Biochemist: A proline in a target loop, just past a strand, sits in the site this nanobody covers. The target is a NUDIX hydrolase from Paenibacillus, and both chains are numbered sequentially.

Target: MKHMLASGLVIRDGRFLMVKQNKHGRIFWNFPGGHIEQGEIPEEACIREIEEETGYRVSIEECVSASPGKHVFIARIISGNMKLEDKLLDIAWVSESEEEKWDNKTLEILEKYKAFMDNRNEQ

Starting nanobody: EVQLQESGGGLVQAGGSLRLSCAASGSTSNIVLMGWYRQAPGKQREVVAVIDSGGNTAYVDSVKGRFTISRDNAKNTVYLQMNSLKPEDTAVYYCNVAYELGGLKREWGKGTLVTVSS

Here is the predicted structure of the unmutated complex.
């Protein structure tokens, strides 16, 4: 069955909060997030997953992408301390220049974020 | 801005069917995603089904095989065909759209009540 996903962009000093995952032997960095559970809307899933994976409680500021398979939000830290969920391999504030931590999927999301920010500035 | 109007709710016996409609008006030229959500008494609102402009869909597992989301792009209208209804499907059903207007905006309808009696 296909699952609906929600993830969040948490940005500080030009760096993105990211987590390192192992999915069936494939190791990669990703934005914190996961499946939307029954009883949730995408915003709630994003908030829950970020807190579970990173220890940070966040509020949703904007939606930057929405499709049947995935919603991506900009989220802002309200409280909490960085604490990596046991099933994850690593957590970091990642810059664009750390090329080894980005893949095609996260770069697509980065492009949407940049387009979103450019559009706000032009208006 | 987009405004949403739901219709088609009502009372139906378990095993029955209903079809919900949601018409979008206003700034409708850049709708990227339409969907149905529901809120049962005492529960939080949850996603039911979504559809994009190309017809790609996603459903929550509890409705797969029973509910079908569709859209008429010319009318900016999304539908939810609900078959084999169960008492646990009782909820207020809300329409939601995501659309481009100086960024991505999400807008909610006012909701339509569906009651499924046993």
């Amino acid at each position: 069955m296909k699952h609906m996903l929600a993830s969040g962009l948490v940005i500080r000093d030009g760096r993105f909060l990211m987590v390192k995952q192992n999915k069936h032997g494939r190791i990669f960095w990703n934005f914190p997030g996961g499946h939307i559970e029954q009883g949730e809307i995408p915003e709630e899933a994003c908030i829950r997953e970020i807190e579970e994976e990173t220890g940070y409680r966040v509020s949703i500021e904007e939606c930057v992408s929405a499709s049947p398979g995935k919603h991506v939000f900009i989220a802002r830290i309200i409280s909490g301390n960085m604490k990596l969920e046991d099933k994850l391999l690593d957590i970091a504030w990642v810059s664009e220049s750390e090329e080894e931590k980005w893949d095609n999927k996260t770069l697509e999301i980065l492009e949407k974020y940049k387009a979103f920010m450019d559009n706000r500035n032009e208006q | 801005e987009v405004q949403l109007q739901e219709s088609g709710g009502g009372l139906v016996q378990a095993g029955g069917s209903l079809r919900l409609s949601c018409a979008a008006s206003g700034s409708t030229s850049n709708i990227v995603l339409m969907g149905w959500y529901r809120q049962a008494p005492g529960k939080q609102r949850e996603v039911v089904a979504v559809i994009d402009s190309g017809g790609n869909t996603a459903y929550v597992d509890s409705v797969k095989g029973r509910f079908t989301i569709s859209r008429d792009n010319a009318k900016n209208t999304v539908y939810l065909q609900m078959n084999s209804l169960k008492p646990e499907d009782t909820a207020v059903y809300y329409c939601n759209v995501a659309y481009e207007l100086g960024g991505l905006k999400r807008e909610w309808g006012k909701g339509t009540l569906v009651t499924v009696s046993s």

Structural biologist: That proline is P68. No binder here has been made or assayed, so structures and outcomes alike are computed predictions.

Biochemist: The first round is A98L, in the binder's CDR3, where alanine grazes target A66.

Structural biologist: The modelled interface deteriorates sharply. Leucine only brushes target E43, C63, A66 and H71. Binder N56 gains contact with P68, but binder R106 loses C63, so the leucine may disturb that arginine.

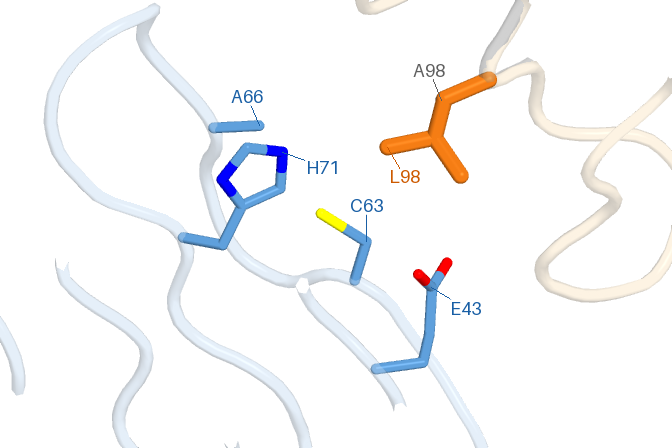
A98L near target E43, C63, A66 and H71, with the old side chain gray, the new one orange and target residues blue. In every panel, a dashed line is a polar contact in that particular model; the text goes by what most predictions agree on, which may be fewer bonds.

Biochemist: What about V50W? This CDR2 valine rests against target P68.

Structural biologist: It is strongly disfavored by the calculation. No reliable binding pose emerges, probably because the indole is too bulky beside the proline.

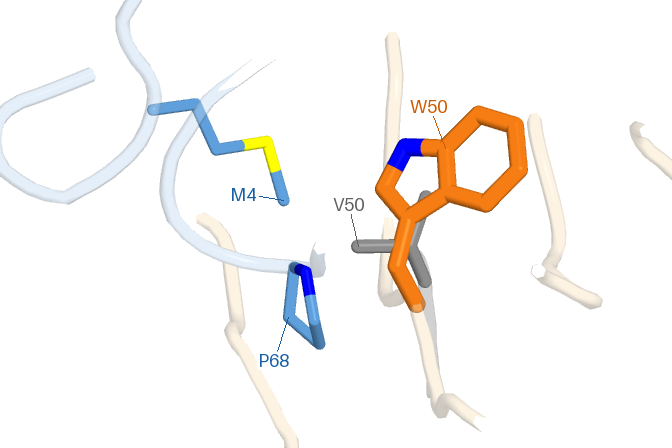
V50W with target M4 and P68.

Biochemist: G103N adds a side chain in CDR3, where glycine skims the target's helical F116 and N119.

Structural biologist: The predicted effect is positive, and this becomes the running best. Asparagine lies against F116 and hydrogen-bonds to its backbone and to N119. The amide seems to supply polar partners that glycine cannot.

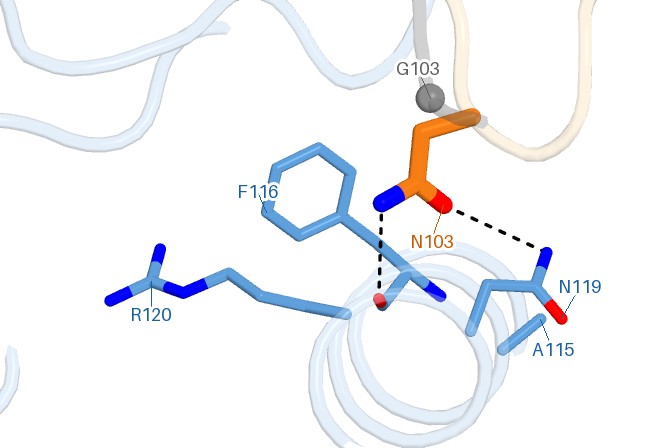
G103N with target A115, F116, N119 and R120.

Biochemist: And A58G, in CDR2? The alanine contacts target M4 and P68.

Structural biologist: That is expected to reduce affinity. Glycine hardly reaches either, and binder E46 loses contact with target E40. The methyl group likely fills a small nonpolar space.

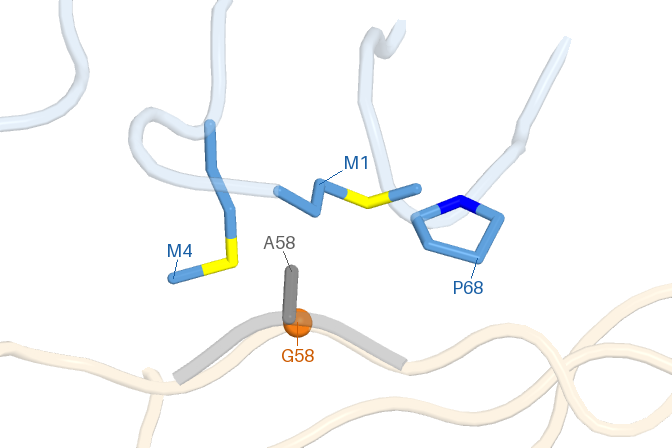
A58G with target M1, M4 and P68.

Biochemist: D52L replaces a CDR2 aspartate that also leans on target P68.

Structural biologist: The predicted effect is strongly negative, with no dependable pose. Leucine might seem a natural partner for proline, and the contacts don't explain the loss.

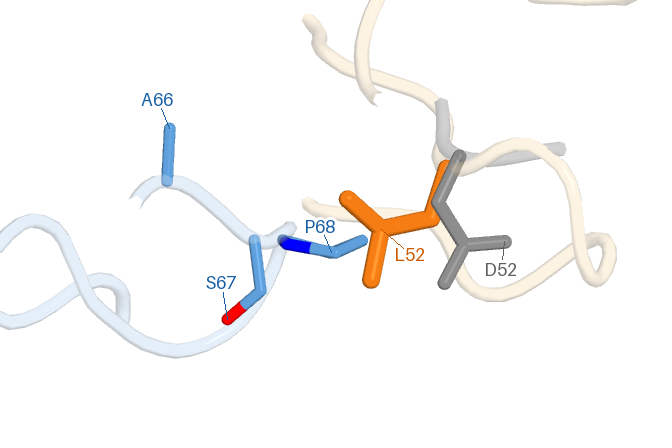
D52L, laid onto the earlier pose, with target A66, S67 and P68.

Biochemist: A98H/R106L changes CDR3 twice. A98 is marginally in touch with target A66, while R106 forms a salt bridge with target E43 and contacts C63.

Structural biologist: The modelled interface improves, so both edits join G103N in the running best. Histidine settles against A66, leucine just grazes E43, and binder Y37 gains target P42. Closer packing may offset the lost salt bridge, but neither edit can be credited alone.

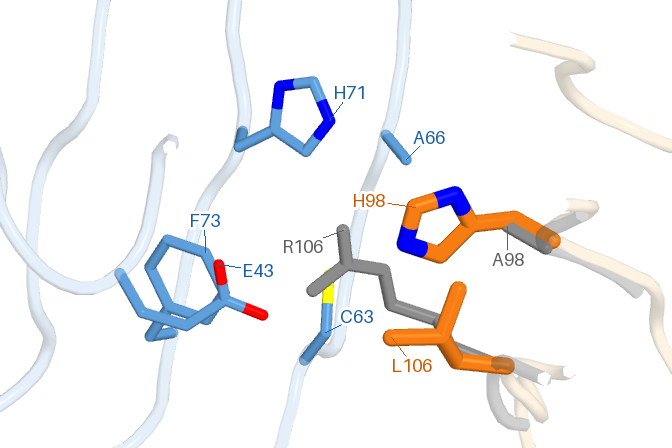
A98H/R106L with target E43, C63, A66, H71 and F73.

Biochemist: How does T57M fare? This CDR2 threonine has only glancing contact with target K2 and P68.

Structural biologist: The prediction is essentially unchanged, and the running best stays. Methionine is just as distant, suggesting a peripheral position.

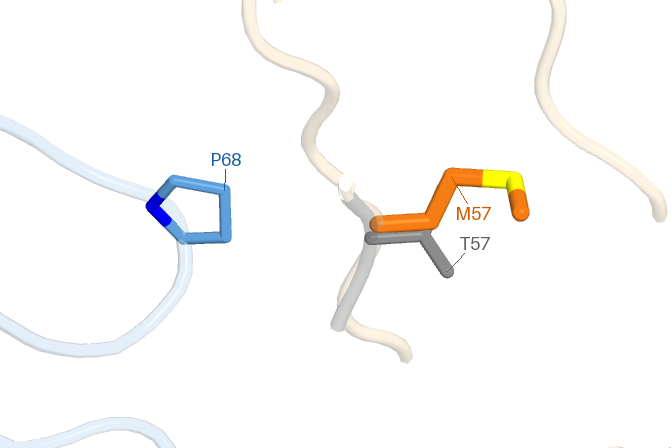
T57M with target P68.

Biochemist: Take N103T/L106D in CDR3. N103 hydrogen-bonds to target F116 and N119, and L106 brushes target E43.

Structural biologist: The calculation heavily disfavors the pair and finds no trustworthy pose. Threonine may be too short for those bonds, or aspartate may repel E43; the effects can't be separated.

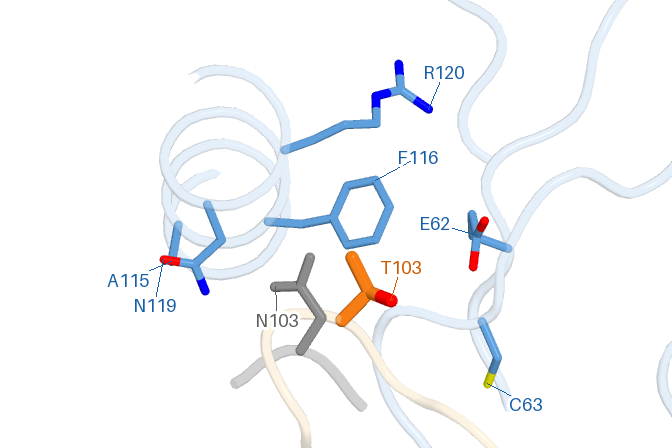
N103T, laid onto the earlier pose, with target E62, F116, N119 and R120.

Biochemist: N56G/N103K alters the same bonded asparagine, plus a CDR2 residue that skims target P68.

Structural biologist: This is expected to reduce affinity greatly. Glycine still skims P68. Lysine keeps F116 and forms a salt bridge with target E62, and binder G102's backbone bonds to N119, but the asparagine's hydrogen bonds vanish. That loss, or a more flexible CDR2, could be responsible.

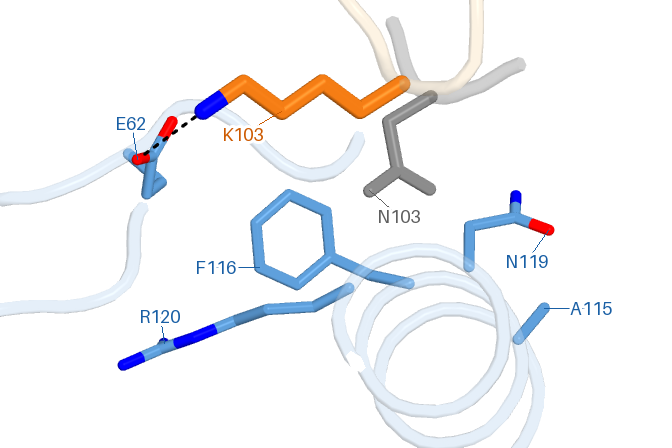
N103K with target E62, F116, N119 and R120.

Biochemist: L104I swaps isomers in CDR3, where leucine lies along the target strand at C63, V64 and S65.

Structural biologist: The modelled interface deteriorates. Isoleucine keeps C63 and S65 but loses V64, and binder N103 loses its hydrogen bonds to F116 and N119. Branching nearer the backbone probably shifts the loop.

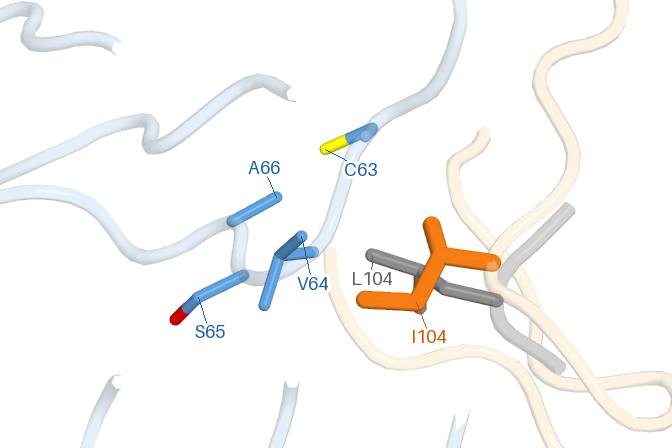
L104I with target C63, V64, S65 and A66.

Biochemist: What of N103I/L104P, replacing both the asparagine on the target's helix and the leucine on its strand?

Structural biologist: The predicted effect is severely negative, and no pose is convincing. Isoleucine's side chain cannot hydrogen-bond, and proline constrains the backbone; either could unseat CDR3.

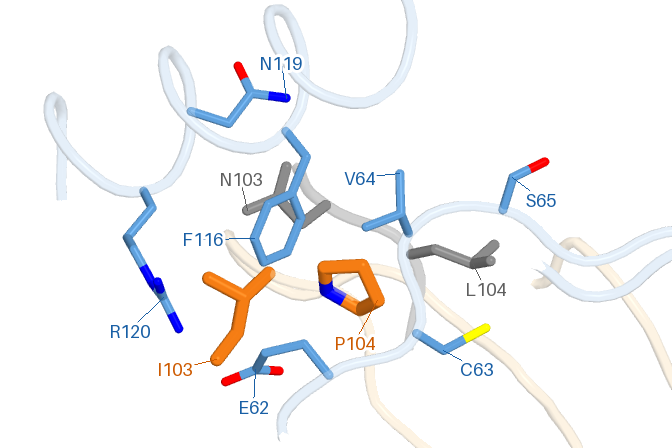
N103I/L104P with target C63, V64, S65, F116 and N119.

Biochemist: In CDR1, L33N changes a leucine that covers target A66, S67 and P68.

Structural biologist: It is strongly disfavored by the calculation, leaving the pose uncertain. A shorter, polar side chain presumably covers this largely nonpolar patch poorly.

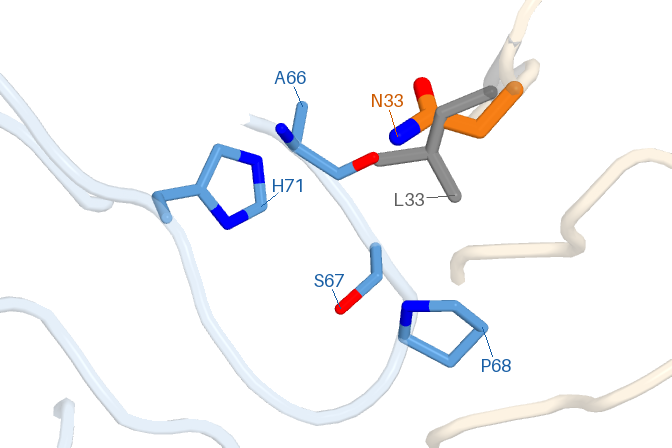
L33N, laid onto the earlier pose, with target A66, S67, P68 and H71.

Biochemist: Y59D/N103E introduces acids. Y59, in CDR2, grazes target M4, while N103 bonds to target F116 and N119.

Structural biologist: The predicted effect is about neutral, so neither is kept. Aspartate brushes target M1 and M4. Glutamate retains F116 and forms a salt bridge with target R120, though it nears the like-charged E62. Binder H98 gains C63, and binder G102's backbone bonds to N119. These gains and losses may cancel.

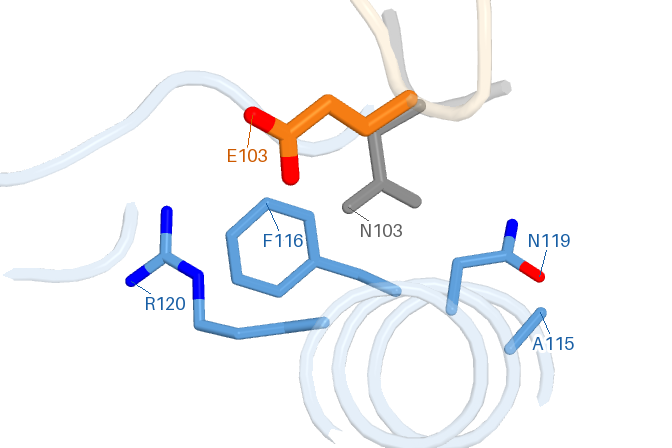
N103E with target A115, F116, N119 and R120.

Biochemist: And N56Y/L106V? In CDR2, N56 lightly touches target P68, as CDR3's L106 does target E43.

Structural biologist: Expected affinity stays about level, and the running best stands. Tyrosine is still marginal at P68, valine has no steady contact, and binder Y37 loses target P42. Neither edited position seems to contribute much directly.

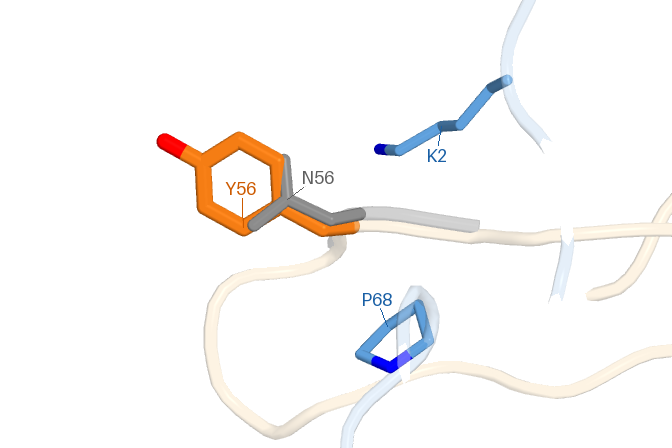
N56Y with target K2 and P68.

Biochemist: L33F puts an aromatic ring in place of the CDR1 leucine on target A66, S67 and P68.

Structural biologist: The calculation strongly disfavors it and yields no credible pose. Together with L33N, this suggests that leucine's shape matters as well as its hydrophobicity.

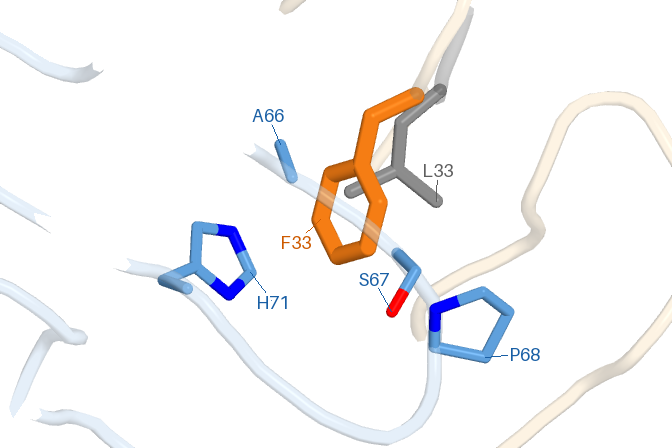
L33F, laid onto the earlier pose, with target A66, S67, P68 and H71.

Biochemist: Which design is best overall?

Structural biologist: A98H/G103N/R106L, which is predicted to be far better than the start and has a confidently modelled interface.

Final nanobody: EVQLQESGGGLVQAGGSLRLSCAASGSTSNIVLMGWYRQAPGKQREVVAVIDSGGNTAYVDSVKGRFTISRDNAKNTVYLQMNSLKPEDTAVYYCNVHYELGNLKLEWGKGTLVTVSS

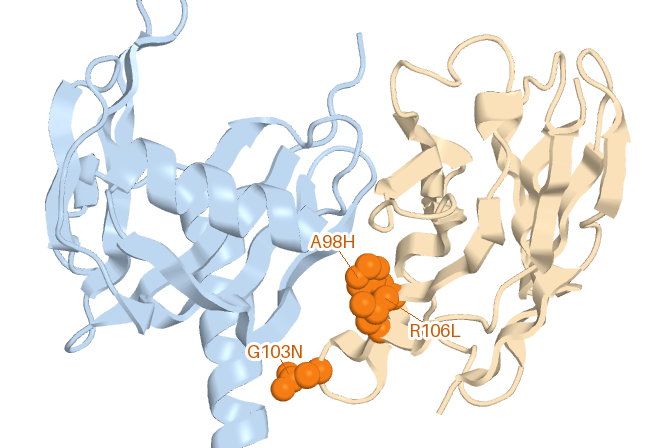
The final complex, with the target pale blue, the binder pale orange and side chains that differ from the start as orange spheres.

Biochemist: So what does this target want from a binder?

Structural biologist: Around target P68, the predictions favor a close fit: leucine at binder 33, valine at 50, aspartate at 52 and alanine's methyl at 58. In CDR3, they favor H98 against A66, in company with L106, and leucine at 104 along the strand. Position 103 suits a polar side chain reaching the target helix: asparagine, although glutamate holds level alongside Y59D.

Framework residues, never edited here, carry the rest. Binder Y37 and R45 meet target I41, E46 and V47 hydrogen-bond to the backbone at target G39 and E40, and V60 meets target Q38.

The predictions argue against large aromatics at binder 33 or 50, asparagine at 33, leucine at 52, glycine at 58, isoleucine at 104, and leucine at 98 with R106 present. They also disfavor the paired edits placing threonine, lysine or isoleucine at 103, so a new salt bridge does not guarantee a predicted gain.